# Minibinder variants against a bacterial response regulatory domain

Target, a bacterial response regulatory domain-containing protein: MRIALLEDDPFQSEVIVQILSQSGHDVVTYTDGSTLLRMLGRSSYDMLILDWHTPGMLGIDVLSVVRSRHKDVLPVLFVTAEEGEKSLVRALTHGADDYIAKPFRIAELRARVDALLRRAYPIPYGRLPFAVGPYHFNPQRQQVTLHGEPVTLTGIEFQLALLLFSNVGRTLSRDHIFGQVWGRNSSEYTRTIDSHVSRIRMKLNVEPVNEVRLVAVYKHGYRVDHLRPADDMNALSDMDAAFYST

Starting minibinder, 92 residues: MRKKRKLTKKERKRWEKHMEELAKYVKEDPPVAVKAIKKLLKRNPKFPEIFLSLYQYESGDTENLEVSFTDEDLDEFVKEFKKEYKKEKEKQ

The predicted pose of the binder on its target:
Amino acid sequence: MRIALLEDDPFQSEVIVQILSQSGHDVVTYTDGSTLLRMLGRSSYDMLILDWHTPGMLGIDVLSVVRSRHKDVLPVLFVTAEEGEKSLVRALTHGADDYIAKPFRIAELRARVDALLRRAYPIPYGRLPFAVGPYHFNPQRQQVTLHGEPVTLTGIEFQLALLLFSNVGRTLSRDHIFGQVWGRNSSEYTRTIDSHVSRIRMKLNVEPVNEVRLVAVYKHGYRVDHLRPADDMNALSDMDAAFYST
Amino acid sequence: MRKKRKLTKKERKRWEKHMEELAKYVKEDPPVAVKAIKKLLKRNPKFPEIFLSLYQYESGDTENLEVSFTDEDLDEFVKEFKKEYKKEKEKQ
Repeated sequence: MRIALLEDDPFQSEVIVQILSQSGHDVVTYTDGSTLLRMLGRSSYDMLILDWHTPGMLGIDVLSVVRSRHKDVLPVLFVTAEEGEKSLVRALTHGADDYIAKPFRIAELRARVDALLRRAYPIPYGRLPFAVGPYHFNPQRQQVTLHGEPVTLTGIEFQLALLLFSNVGRTLSRDHIFGQVWGRNSSEYTRTIDSHVSRIRMKLNVEPVNEVRLVAVYKHGYRVDHLRPADDMNALSDMDAAFYST
Repeated sequence: MRKKRKLTKKERKRWEKHMEELAKYVKEDPPVAVKAIKKLLKRNPKFPEIFLSLYQYESGDTENLEVSFTDEDLDEFVKEFKKEYKKEKEKQ
């Protein structure tokens, strides 16, 4: 997962980086809330970790701006000096998803980050590893390989790819995709689906040479087709006629 | 992976001496100390565990602290930190 960290104490920043890097996360650090907000418009993150007390723009003010742009989509964890119940109430009433007091235990930080990411980017329990042509998906490890080579995806990109490749031959509506990948409380990002589909098409090299085709079904949504030489010839003819008749 | 172990009383006393020494460098010039730490953590795959174990000990989470590195590994970490801190200080 790719995580943005707002922390001006360089030692605390490095502790958090190392804890989360051992869990396989990519952490990008910021010491200034205004810079973080600017970079949110230019980069994609799966989660924010905000220190309450940073010079200039406070973490709570950063949260307010983030929620006005992204509402409740982006998971936010506050890290702050312990002020007990007051700090917790202020963080949660301003729309933070969780809060952790300094000094924190390594296991506590990992558990809270993992819990927020699981809630925001759920993996369907009980799904087994599966394959579609040269693509091998492991839902439990959040891994996909193409011809045996790992493909690096963000959490959202993996969930989108998993959803589409788990439903080969089925057109999934934009509302269904958005609800399954971004959650039912998130209504603001309809255009976000198209950009993420474009990214996974490129990163997974979704082309007929790899036995797959990702189809935008006009006014409906998206579908992944598994192409087979013999079956593909017959299916392509029938589907092309049906597709263009509507 | 080597077997993890808990710290003995003798090891705790030795760790506290090392941490007191490292704290002096971090207090003297925190940005330089962090730059040195970042370089160390990239160079030796044992050092991230040492760094986090020292943090865990300093934060008081000692009951759950288990380590797979030796006292010699800790000594190397401290020695390499001092060397790298001096290099970073001279760049100023």

The target site combines helical residues P10, F11, Q12, E14, V15, Q18, I19, Q22 and I106 with loop residues D9, P103, F104 and R105. The starting binder meets it mainly through helices 2 and 3.

All structures and changes in binding come from computation, not experiment. Mutations are in the binder, and each variant is built from and compared with the reference, the best design so far.

## L to M at position 41, F to W at 51, Y to F at 55

Predicted affinity is far lower, with no reliable pose. In the reference, binder L41 and F51 lie against target E14 and Q18, while binder Y55 hydrogen-bonds to the target's F104 backbone. Phenylalanine lacks the hydroxyl for that bond, and tryptophan may crowd the helix.

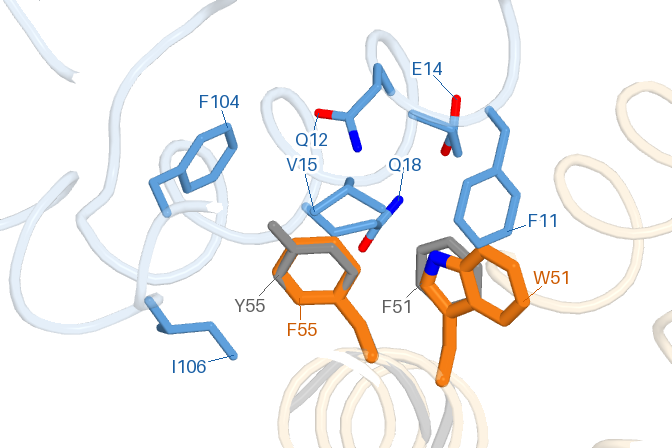
Y to F at 55 and F to W at 51 on the reference pose near target F11, V15 and F104, with old side chains gray, new ones orange and target residues blue. In every panel, a dashed line is a polar contact in that particular model; some don't hold up in repeat predictions, and the text doesn't count them.

## F to Y at position 51, Y to I at 55, S to Y at 59

By the model, this variant is much less likely to bind, and its placement is uncertain. Isoleucine probably cannot reproduce binder Y55's reach across target V15, F104 and I106, although either new tyrosine could also interfere.

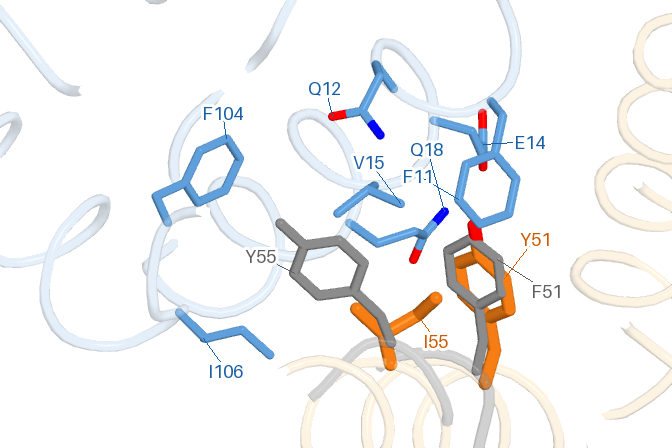
F to Y at 51 and Y to I at 55, near target F11, V15 and F104.

## F to W at position 51, Y to H at 55

Predicted affinity falls steeply, and no dependable pose emerges. Both original binder rings touch target V15; a bulkier ring beside a smaller, more polar one may fit that nonpolar surface poorly.

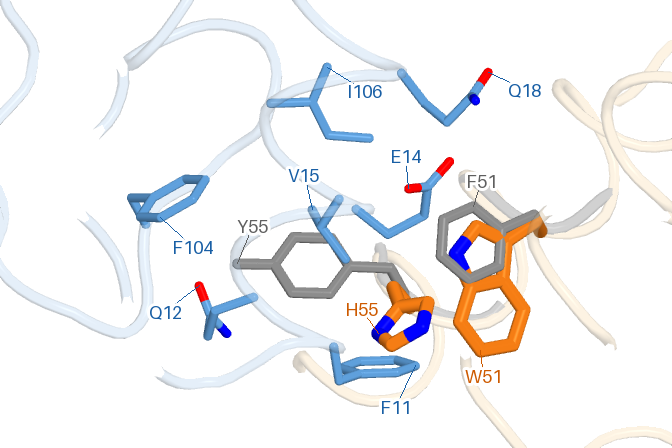
F to W at 51 and Y to H at 55, overlaid on the reference pose near target V15 and F104.

## F to A at position 51, Q to W at 56, D to W at 61

Predicted affinity is about unchanged, though the pose shifts. Binder A51 retains only target V15, and position 61 loses its salt bridge to target R105. New packing may compensate: binder W56 meets target K102, P103 and F104, and binder W61 also meets P103.

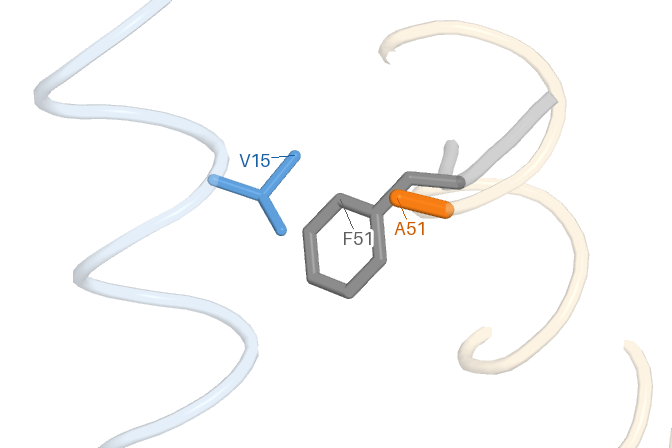
F to A at 51 beside target V15, with the old binder overlaid on the new pose.

## V to M at position 34, L to W at 41, L to N at 52

The model finds binding far less likely and cannot settle on a pose. Binder L52 normally covers target I19 and I106, greasy neighbors ill suited to asparagine. Added bulk at 34 and 41 may contribute.

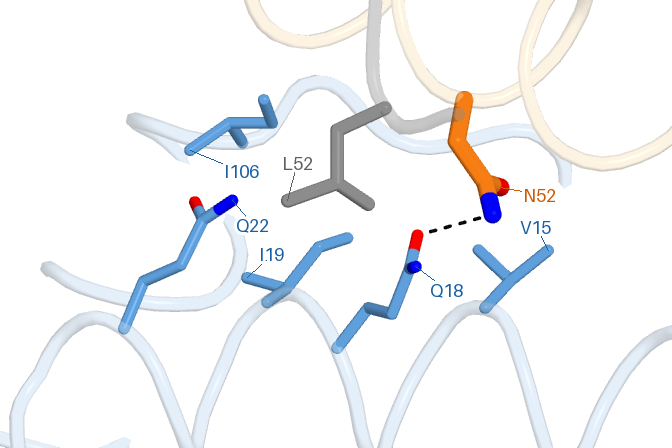
L to N at 52, near target I19, Q22 and I106.

## E to D at position 49, F to R at 51

This pair has much lower predicted affinity and no trustworthy pose. Binder F51 normally rests on target F11, E14, V15 and Q18, where arginine would probably bury a charge.

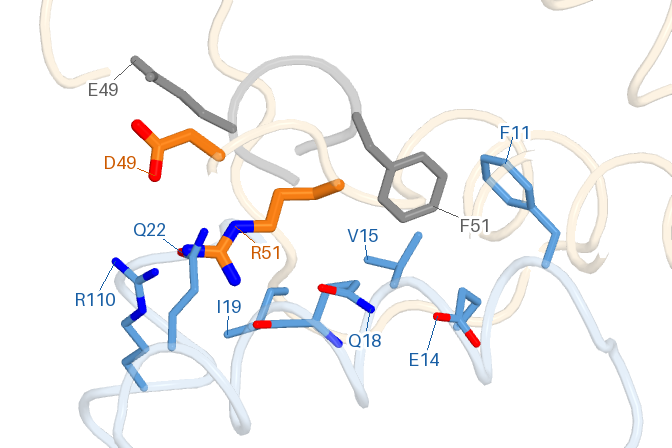
E to D at 49 and F to R at 51, on the reference pose near target F11, V15 and Q22.

## P to T at position 48, E to D at 49

Predicted affinity is higher, and both mutations carry forward. The old residues only graze the target. Binder T48 now lies against target Q18 and Q22 and hydrogen-bonds to Q18, while binder D49 hydrogen-bonds to Q22. Short polar groups plausibly suit these amides, offsetting binder L52's lost contact with Q22.

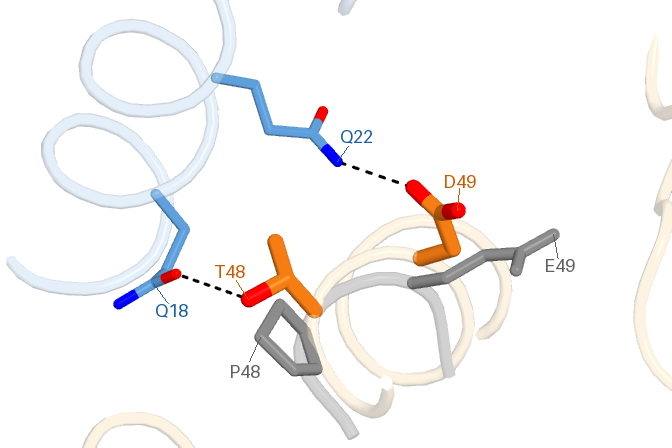
P to T at 48 and E to D at 49, beside target Q18 and Q22.

## I to V at position 37, Y to H at 55

The variant is less likely to bind, by the model. Binder V37 only brushes target F11, and binder H55 keeps target V15 but loses F104 and I106. Both smaller side chains appear to leave hydrophobic surface uncovered.

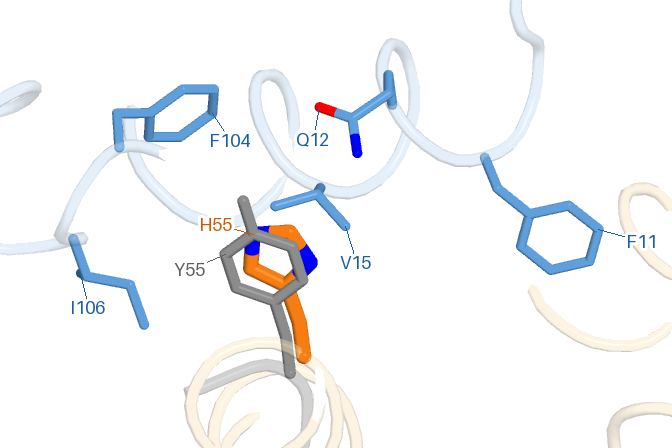
Y to H at 55, near target V15, F104 and I106.

## A to I at position 23, V to Q at 34, F to L at 51

Predicted affinity is far higher, making this the reference. Binder Q34 trades contact with target F11 for a hydrogen bond to the P10 backbone, and binder L51 keeps target F11 and Q18 while releasing E14 and V15. Binder V26 now reaches target F11, and binder P30 and P31 reach target P10. This wider coverage may explain the gain, but no mutation is isolated, and binder I23 makes no persistent contact.

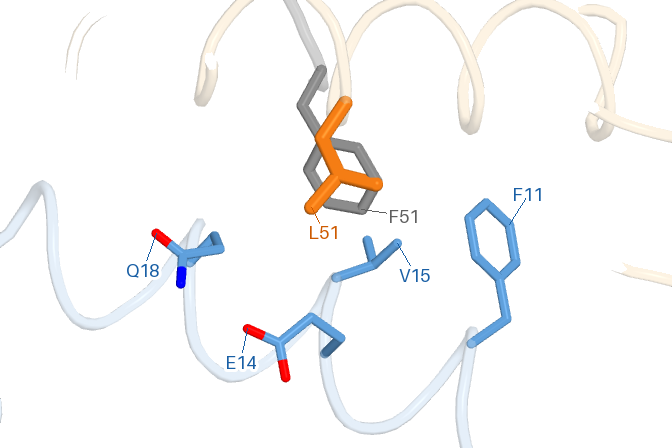
F to L at 51, near target F11, E14, V15 and Q18.

## P to F at position 30, K to H at 38

Modelled binding becomes much less likely, with the pose unresolved. Phenylalanine may be too large where binder P30 meets target P10, and histidine gives up lysine's long, positive side chain beside target E14.

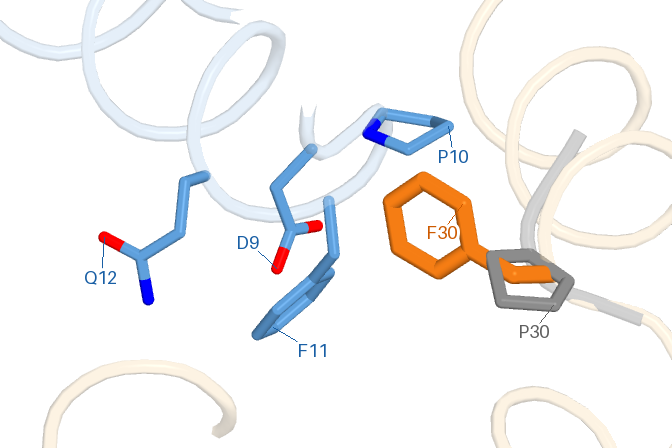
P to F at 30, on the reference pose near target D9, P10 and F11.

## D to L at position 49, Q to D at 56

Predicted affinity drops sharply, leaving no credible pose. Binder Q56 rests on target I106, an unfavorable neighbor for a carboxylate. Binder D49 only skims target Q22 in this reference, so contacts say little about its replacement.

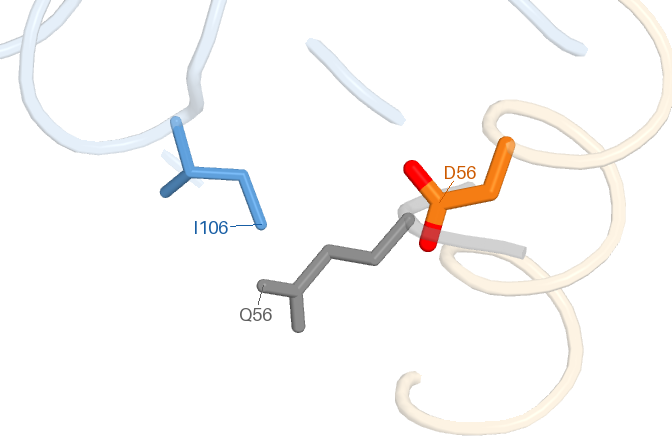
Q to D at 56, beside target I106.

## I to R at position 37, S to A at 59

Binding is far less likely by the model, which gives no firm placement. Binder I37 lightly touches target E14, and binder S59 lies against target P103. These modest contacts do not explain so large a loss.

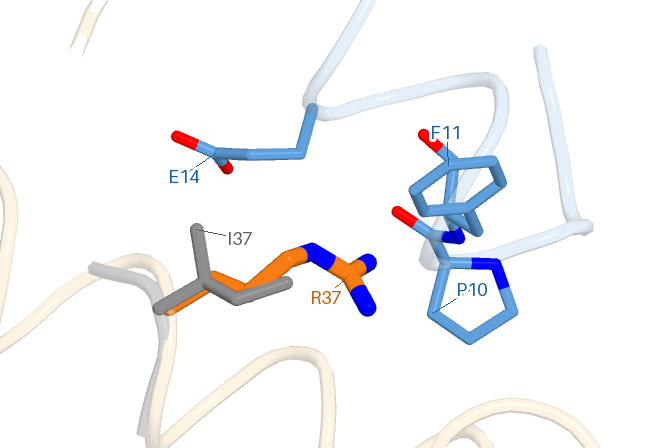
I to R at 37, on the reference pose near target P10, F11 and E14.

## P to S at position 30, P to V at 31, K to R at 38, S to Y at 59

Predicted affinity is lower. Binder R38 gains a salt bridge to target E14, and binder Y59 adds target F11. However, position 31 loosens from target P10 and binder T48 loses its hydrogen bond to target Q18, which may outweigh those additions.

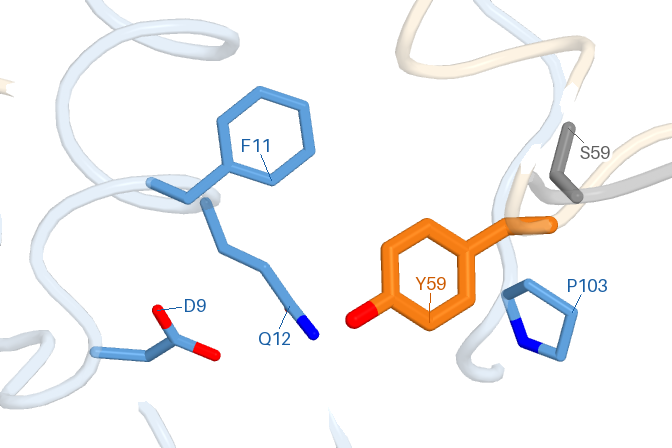
S to Y at 59, near target F11 and P103.

## L to F at position 51, E to L at 58

The model rates binding about equally likely, so the reference stays. Binder F51 regains target E14 and V15, and binder L58 newly reaches target F11. Losing the hydrogen bond from binder T48 to target Q18 may cancel the extra packing.

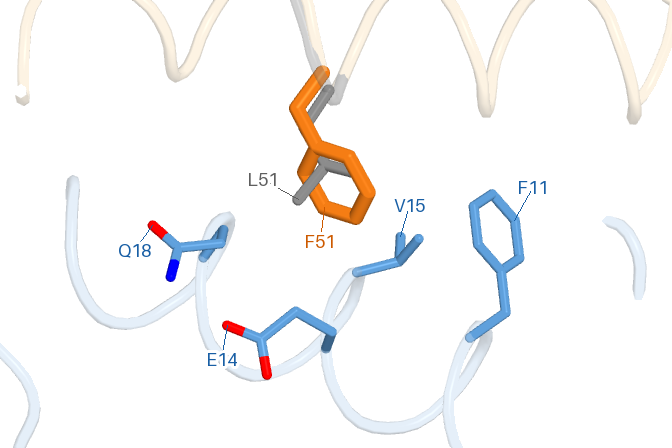
L to F at 51, near target F11, E14, V15 and Q18.

## P to K at position 30, Q to V at 34, L to F at 51, S to T at 59

Predicted affinity rises, and this variant becomes the reference. Binder K30 keeps target P10 and adds F11 and a salt bridge to D9. Binder V34 exchanges its hydrogen bond for packing on target F11, binder F51 recovers target E14 and V15, and binder T59 retains target P103. Charge pairing and fuller hydrophobic coverage may act together.

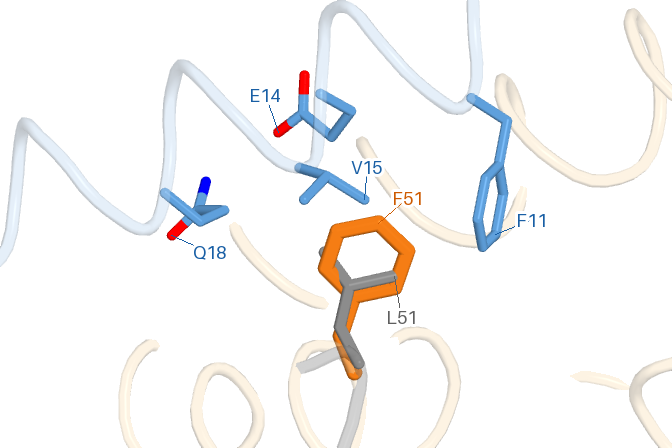
L to F at 51, shown with target F11, E14, V15 and Q18.

## V to H at position 26, K to M at 30

The variant is much less likely to bind, by the model. Binder H26 still touches target F11, but binder M30 loses both F11 and the D9 salt bridge, and binder L54 also leaves F11. This suggests that lysine matters, although histidine may share responsibility.

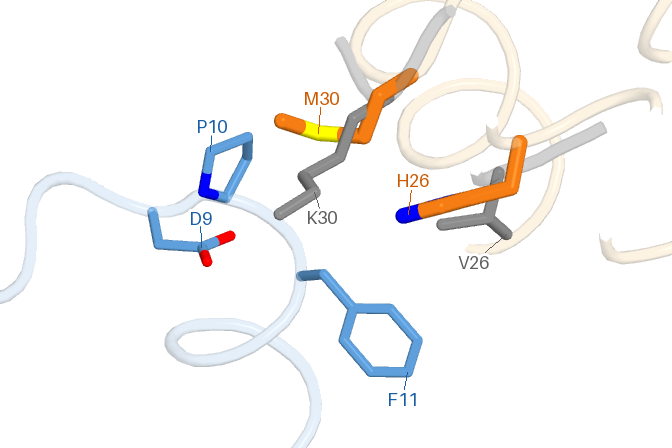
V to H at 26 and K to M at 30, near target D9, P10 and F11.

## R to L at position 2, K to A at 38

Predicted affinity holds roughly level, and neither mutation is kept. Position 2 has no lasting target contact either way. Binder A38 largely withdraws from target E14 while binder V34 gains that contact, suggesting the lysine is dispensable.

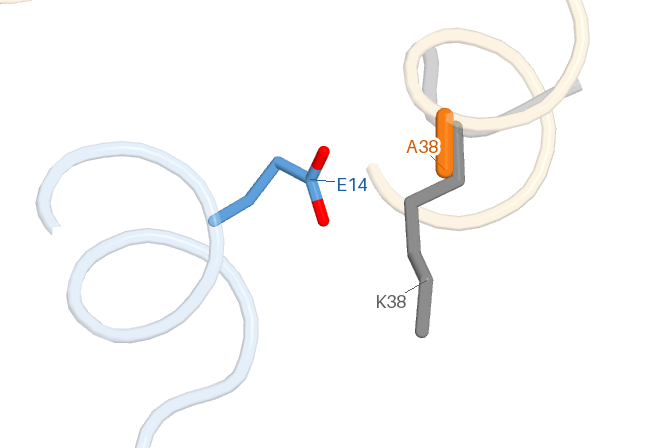
K to A at 38, beside target E14.

## V to I at position 26, D to H at 49, F to K at 51, Y to L at 55

Predicted affinity is far lower, without a convincing pose. Lysine would bring charge against target F11 and V15, leucine cannot hydrogen-bond to target F104, and histidine may disturb the bond to target Q22.

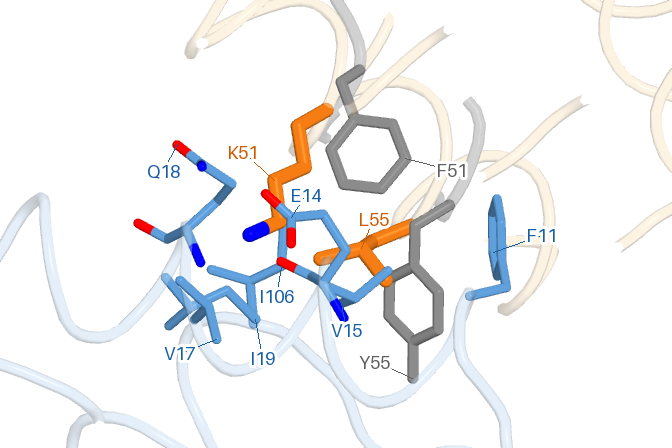
F to K at 51 and Y to L at 55, on the reference pose near target F11, V15 and I106.

## Final design and target preferences

The best design, with far higher predicted affinity than the start, differs from it by carrying I23, K30, T48, D49 and T59: MRKKRKLTKKERKRWEKHMEELIKYVKEDKPVAVKAIKKLLKRNPKFTDIFLSLYQYETGDTENLEVSFTDEDLDEFVKEFKKEYKKEKEKQ

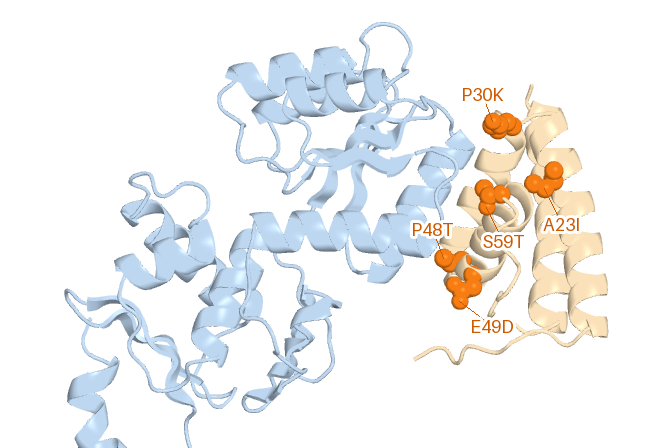
The final complex, with the target pale blue, the binder pale orange and side chains that differ from the start as orange spheres.

The predictions favor a hydrophobic center: binder V26, V34, F51 and L54 around target F11, and binder L52 against target I19 and I106. Position 51 also accommodates leucine. Binder Y55 spans target F11, V15, F104 and I106 and hydrogen-bonds to the F104 backbone; every variant replacing it fares worse, though none changes it alone.

At the rim, they favor polar partners: binder K30 for target D9, binder T48 and D49 for target Q18 and Q22, and binder D61 for target R105.

With the caveat that mutations come in groups, the predictions argue against tryptophan, tyrosine or positive charge at binder position 51, asparagine at 52, aspartate at 56, arginine at 37 and bulky nonpolar residues at 30. Extra contacts bring no predicted gain when the hydrogen bond to target Q18 is lost along with them.